# A nanobody against a restriction endonuclease

The target is a restriction endonuclease from Pseudomonadota: MAVWLVRAGSAGEYEDKFISERRVYVTWSALDVDLSVFKLREDLQTELLSLYPDAKPRTLQNWSSQIWPFAQRMQVGDLIVLPLKTQPVVYIGKLFGDYQLAVNGPDPFFHWRAVEWIGEAIPRSNFSQDLLYSFGAFMTICRIQRNNAEERIRSMHRNGWQPESPRVS

The starting nanobody, numbered sequentially along its chain, is: QVKLEESGGGLVQAGRSLRLSCAASEHISSLYVMGWFRQAPGKERESVAVILLKDGRTSYADSVKGRFTISRDNAKKTLYLQMNSLKPEDTAVYYCAANKYEGGDFDSWGQGTQVTVSS

Here is the predicted structure of the unmutated complex.
Amino acid sequence: MAVWLVRAGSAGEYEDKFISERRVYVTWSALDVDLSVFKLREDLQTELLSLYPDAKPRTLQNWSSQIWPFAQRMQVGDLIVLPLKTQPVVYIGKLFGDYQLAVNGPDPFFHWRAVEWIGEAIPRSNFSQDLLYSFGAFMTICRIQRNNAEERIRSMHRNGWQPESPRVS
Amino acid sequence: QVKLEESGGGLVQAGRSLRLSCAASEHISSLYVMGWFRQAPGKERESVAVILLKDGRTSYADSVKGRFTISRDNAKKTLYLQMNSLKPEDTAVYYCAANKYEGGDFDSWGQGTQVTVSS
């Protein structure tokens, strides 16, 4: 059972959309192909090169590693962490459905998964600093594994999202 | 990749103001997003302010909201951060960052400029 960071745009521009639609999206523009058909992450990286010819190879490698798990590794029941940029809160949800391709978009909303948001937004101040560091990663999509994050987030959920004991972290 | 160069940092007393500039090597209207980040000694780098260049929408960290303003001047290829009511906790190296493409992370970074706020 994995925990995934997913951001809703570089400035939080899609936060209302993700929350109200109960979905998370891959929001790389012009990327309108079915992500599930790629056999290797390198094939996705080649597609990204054709879309973003000015991007450096290391950038394309990084972006493909972020996009790849959306269709290829995320599973129903995995947790989504959406830390808002527009408010000092975090939404946590459970992946409810499989990867979907919306062939008609609109751009950049071709790729999505249904999410069941768990209760209301959680104040950032409820989370320990090391978890907040993980939520502050400069990546749009990544797995959160450091510092036993999966079990700690599940424990916080069972305790009504109350702050963790300082002696446990 | 766009080259970014920050300037305007320095030593300033708490309660005063400072304006940072970030010169870009190409027209910023061709970029998707720009932003300011900061890193205090012993802490992780954090987002301060972000602007979407297509429509001017902005986002701010809670700790600076109401005190800092991000803006740009397309003609000068320059991003600004106006920092008002400075506090000692604003002391950090400030970085300018950009990305040309929607959906990606910030992939172009400046070298940073030191801001030190004394009490």

Every structure and every effect on binding here is a computational prediction, not a measurement.

## CDR contacts around the target's S10 to Y14 loop

The first mutant makes two edits to the binder, Y32->M and G103->I. Y32, in CDR1, hydrogen bonds to target E13, while G103, in CDR3, grazes target T27, W28 and T140. The predicted outcome for binding is a steep decline. No reliable pose emerges. Losing the tyrosine hydroxyl or crowding the glycine site could each be responsible, and the starting design remains the baseline.

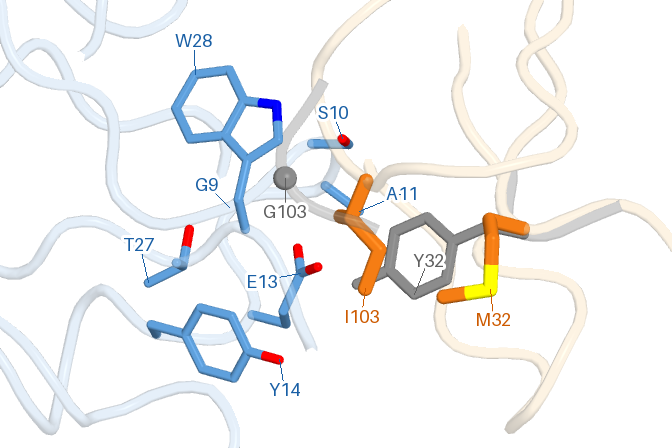
Binder edits G103->I and Y32->M are laid onto the baseline pose near target E13, T27 and W28, with old side chains gray, new ones orange and target residues blue. These views use one predicted model apiece and draw its polar contacts as dashes; the description keeps to bonds found in a majority of the models.

The next mutant pairs S59->F with G104->N. Binder S59, in CDR2, rests against target A11, and G104 brushes target S10, W28, W63 and T140. It is predicted to perform on par with the baseline. F59 spreads over target A11, G12, E13 and T86, and N104 hydrogen bonds to target K85 and T140. Binder E44 and E102 lose hydrogen bonds to target Y133 and Y14, which may offset the gains. Neither edit is kept.

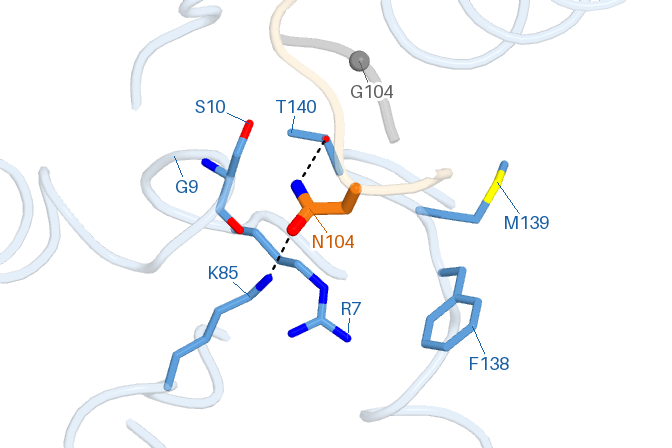
G104->N is shown in the mutant's pose among target R7, K85, M139 and T140.

Now take L52->W with Y101->M. Binder L52 lies against target A11 and E13, while Y101 sits among target Y52, D54, A55 and W63 and hydrogen bonds to the D54 backbone. The model estimates that these edits greatly diminish binding, so the baseline stays. The binder cannot be placed with confidence. Tryptophan may fit poorly, or methionine may be an inadequate substitute for a ring among aromatic neighbours.

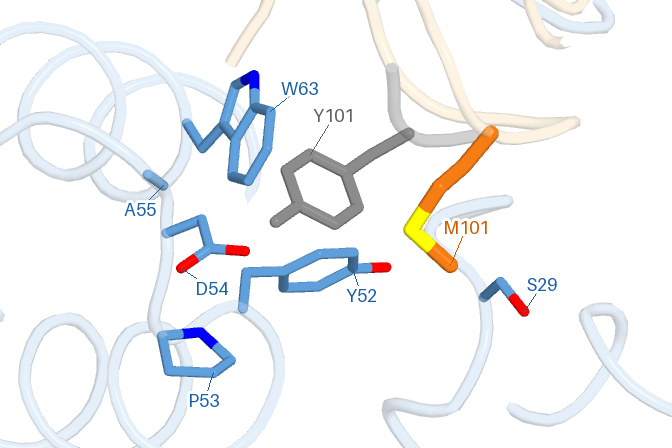
Y101->M is shown beside target Y52, D54, A55 and W63.

## CDR3 near target W28 and W63

Consider N99->Y with G104->S. Both original binder residues skim target W63, and G104 also approaches target S10, W28 and T140. Under these edits, the interface is expected to become much weaker, and they are dropped. There is no trustworthy pose to inspect, but both edits add volume where CDR3 may have little room.

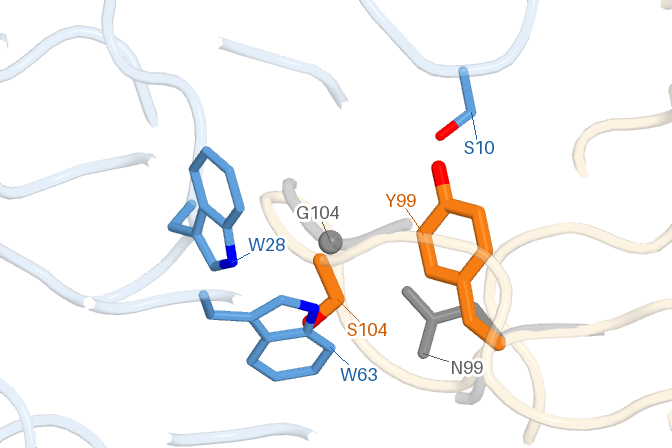
G104->S and N99->Y are overlaid on the baseline pose near target S10, W28 and W63.

Another mutant combines N99->D and G103->L, replacing binder residues that lightly contact target W63 and target T27, W28 and T140, respectively. The computed outcome is a large decline, leaving the baseline unchanged. Again the pose is uncertain. Bulky replacements for G103 have now accompanied two losses, suggesting a need for glycine's size or flexibility, though the new charge at position 99 could also matter.

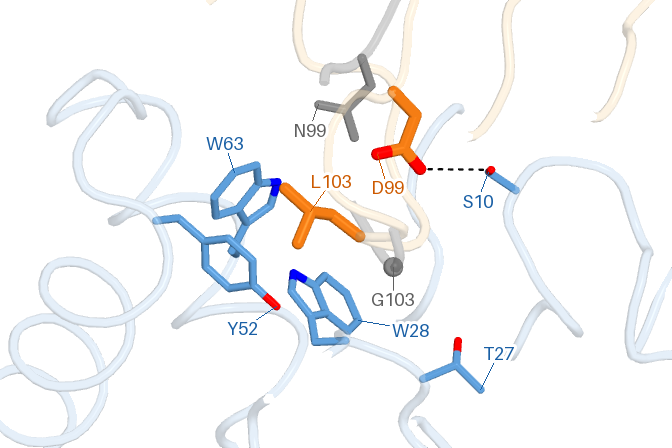
G103->L and N99->D appear with target T27, W28, Y52 and W63.

## CDR2 over target A11 and E13

The following mutant joins L52->V to N99->Y. Binder L52 covers target A11 and E13, and N99 only just reaches target W63. It is predicted to perform far worse than the baseline and is set aside. No dependable pose is found. N99->Y is common to two poor mutants, which makes it suspect, but valine may also be too short to supply leucine's packing.

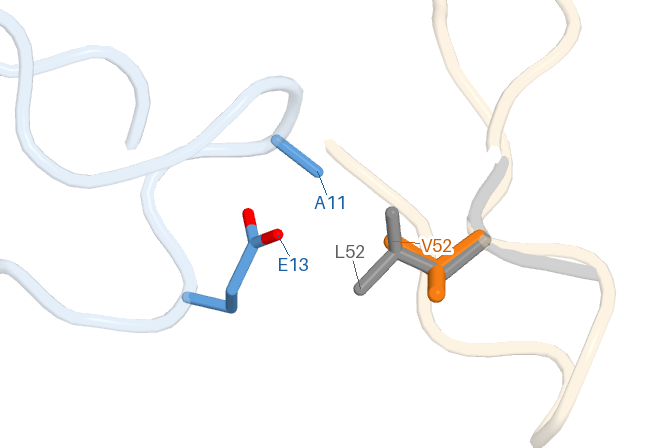
L52->V is laid onto the baseline pose beside target A11 and E13.

Next come V50->S and S59->H, at two binder positions that both contact target A11. The model estimates that the pair greatly boosts binding, and it becomes the new baseline. S50 only grazes A11, while H59 lies against both A11 and target E13. The pose shifts: binder E44 exchanges its hydrogen bond to target Y133 for a salt bridge with target R124, and the binder's G104 backbone hydrogen bonds to target S10 and T140. Binder Q1 and F37 lose contact with target K56 and F138. A smaller residue at 50 and a polar ring at 59 may let the nanobody seat itself better, although their contributions cannot be separated.

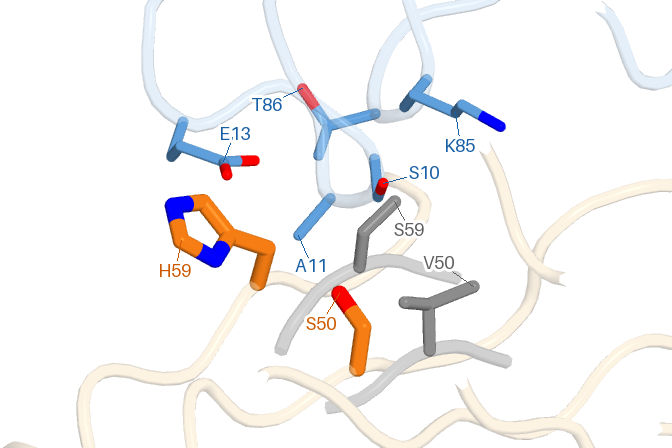
S59->H and V50->S are shown with target A11, E13 and T86.

## CDR3 and the surrounding target loops

On this baseline, the edits are K100->Y and E102->Q. Binder K100 forms a salt bridge with target D54. Binder E102 hydrogen bonds to target Y14, contacts target S29 and P108, and lies near the like charge of target E13. The interface is expected to become stronger, and both edits are carried forward. Y100 has no stable target contact, whereas Q102 keeps the Y14 bond and P108 packing. Binder F37 regains target F138, and the backbone bond to target T140 passes from binder G104 to G103. Relief of charge repulsion plausibly outweighs the lost salt bridge, but neither edit is tested alone.

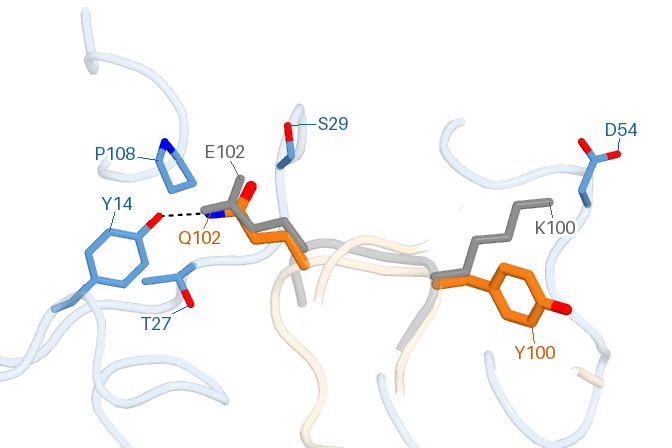
E102->Q and K100->Y appear near target Y14, S29, D54 and P108.

The binder now receives H59->S and G104->S. In the current baseline, H59 leans on target E13 and T86, and G104 still brushes target S10, W28, W63 and T140. The predicted outcome is a decline, so neither edit stays. S59 hydrogen bonds to the target A11 backbone and S104 contacts target W28 and W63, but binder D62 loses its backbone bond with target T86. This fits a useful role for histidine at 59, without excluding a cost from serine at 104.

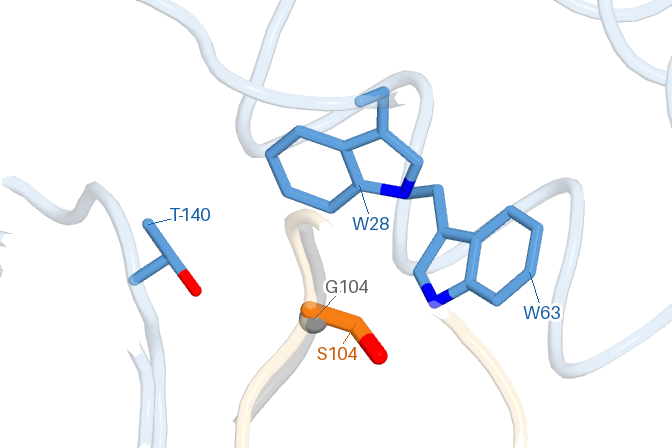
G104->S is shown beside target W28, W63 and T140.

Turn to V33->S with D105->G. Binder V33 makes only glancing contact with target S10 and A11. Binder D105 now forms salt bridges with target R7 and K85, rests on target F138 and M139, and bonds through its backbone to target T140. The mutant is predicted to perform far worse than the baseline, which stands. Its pose is unresolved, but removing a carboxylate from between two positive side chains is a likely cost.

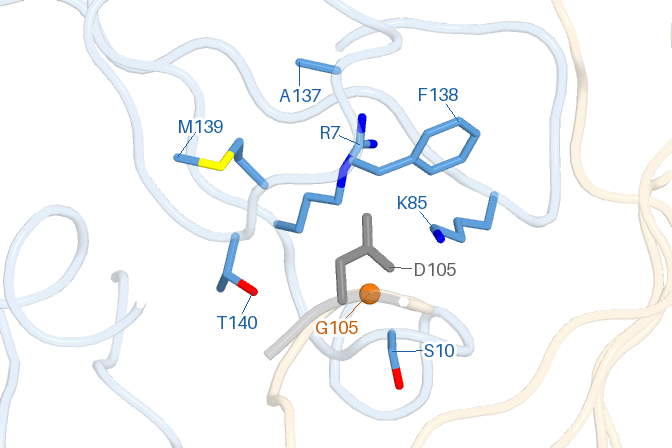
D105->G is overlaid on the baseline pose among target R7, K85, F138 and M139.

Another pairing is L52->P with F106->W. Binder L52 contacts target A11 and E13, and F106 sits against target S10. The model estimates that these edits sharply diminish binding, and they are discarded. No convincing pose results. Proline could distort CDR2, and the larger indole could crowd the target loop.

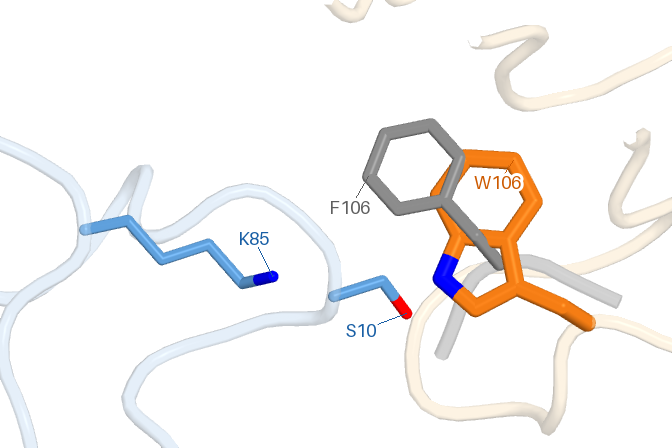
F106->W is shown near target S10 and K85.

The next edits are Y101->F and F106->L. Binder Y101 nestles against target Y52, A55 and W63, while F106 touches target S10. The interface is expected to become much weaker, so the baseline holds. In a shifted pose, F101 retains only W63, and L106 contacts target S10 and A11. Binder Y32 loses its bond to target E13, and binder F37 leaves target F138. The original aromatic pair may help position the whole nanobody.

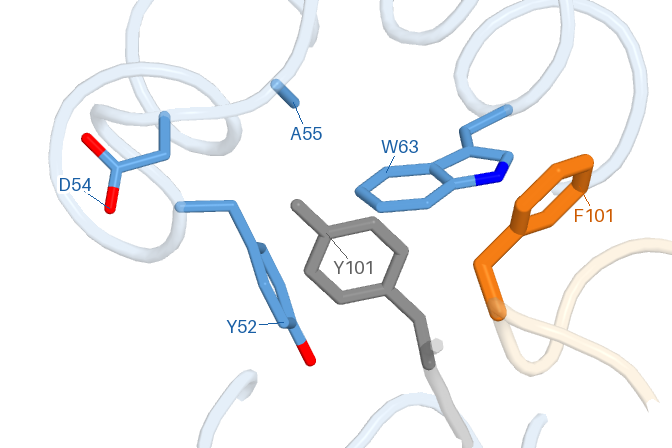
Y101->F appears with target Y52, D54, A55 and W63.

## The target surface around R7, E13 and K85

A further mutant carries S50->I and D105->Y. Binder S50 lies against target A11, and D105 pairs with the charges of target R7 and K85. The computed outcome is a large decline, and neither edit is adopted. Y105 keeps the packing with target F138 and M139 but forms no salt bridges, while I50 only skims target S10, A11 and K85. Lost charge pairing is a likely cause, though bulk at 50 may also disturb CDR2, since binder H59 loses contact with target E13.

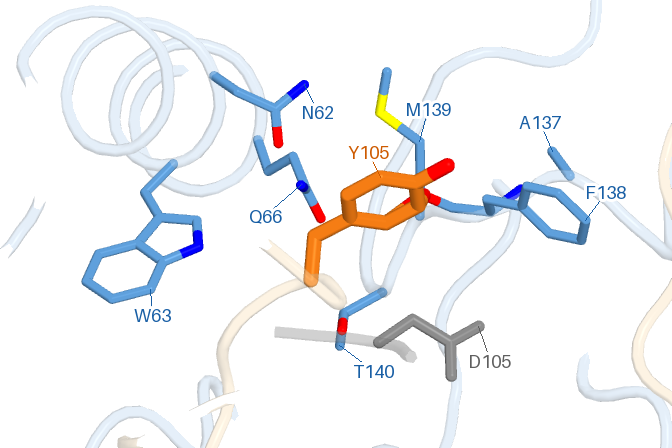
D105->Y is shown with target W63, F138, M139 and T140.

Now Y101->F is combined with D105->Y. Binder Y101 contacts target Y52, A55 and W63, and D105 bridges target R7 and K85. This mutant is predicted to perform far worse than the baseline and is not kept. F101 preserves the tyrosine's contacts, while Y105 touches target R7, S10, F138 and M139 and hydrogen bonds to K85. Neutral contacts appear to be a poor replacement for salt bridges here, although the missing hydroxyl at 101 may also count.

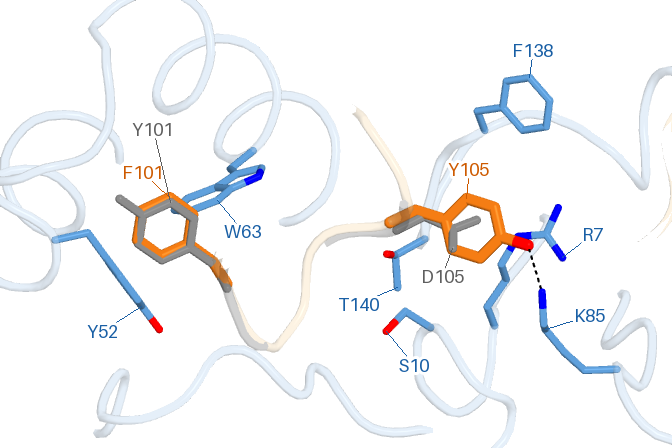
D105->Y and Y101->F appear among target R7, Y52, W63, K85 and F138.

Back in CDR2, take L52->K with H59->N. Binder L52 rests on target A11 and E13, and H59 on target E13 and T86. The model estimates that the edits greatly diminish binding, and the baseline is retained. The nanobody adopts a different pose, with K52 forming a salt bridge to target D32 and N59 bonding to the backbone of target D107. The original CDR2 packing probably helps hold the binder at its site.

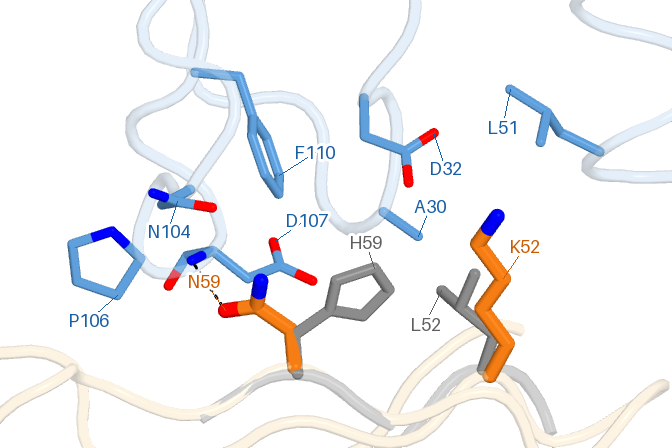
H59->N and L52->K are shown in the mutant's pose near target A30, D32 and D107.

## The whole interface

The best design carries V50->S, S59->H, K100->Y and E102->Q. It has a confidently modelled interface and is predicted to bind far better than the start.

Its sequence is: QVKLEESGGGLVQAGRSLRLSCAASEHISSLYVMGWFRQAPGKERESVASILLKDGRTHYADSVKGRFTISRDNAKKTLYLQMNSLKPEDTAVYYCAANYYQGGDFDSWGQGTQVTVSS

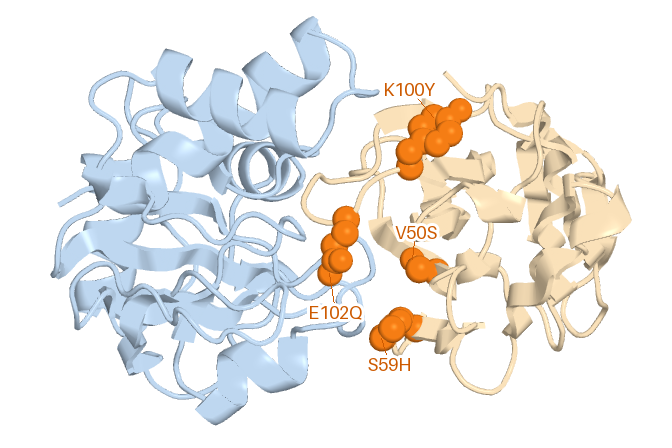
The final complex shows the target in pale blue and the binder in pale orange, with side chains that differ from the start as orange spheres.

Because every edit comes with a partner, preferences at single positions are inferences. In binder CDR3, the predictions favor an acidic D105 between target R7 and K85, tyrosine at 101 against target Y52 and W63, and phenylalanine at 106 on target S10. Neutral Q102 suits target Y14 without repelling target E13, and the salt bridge from binder position 100 appears dispensable.

In CDR2, they favor a small S50, a hydrophobic L52 and the polar ring of H59 over target A11, E13 and T86. Around these, binder Y32 hydrogen bonds to target E13, framework E44 pairs with target R124, and framework F37, R45 and W109 gather around target F138.

The predictions disfavor mutants that remove the charge at binder position 105, put bulk at 103, or replace L52, N99, Y101 or F106. Added contacts alone do not ensure better predicted binding, so the safer course is to preserve the charge pairing and loop packing that seat the nanobody on this target.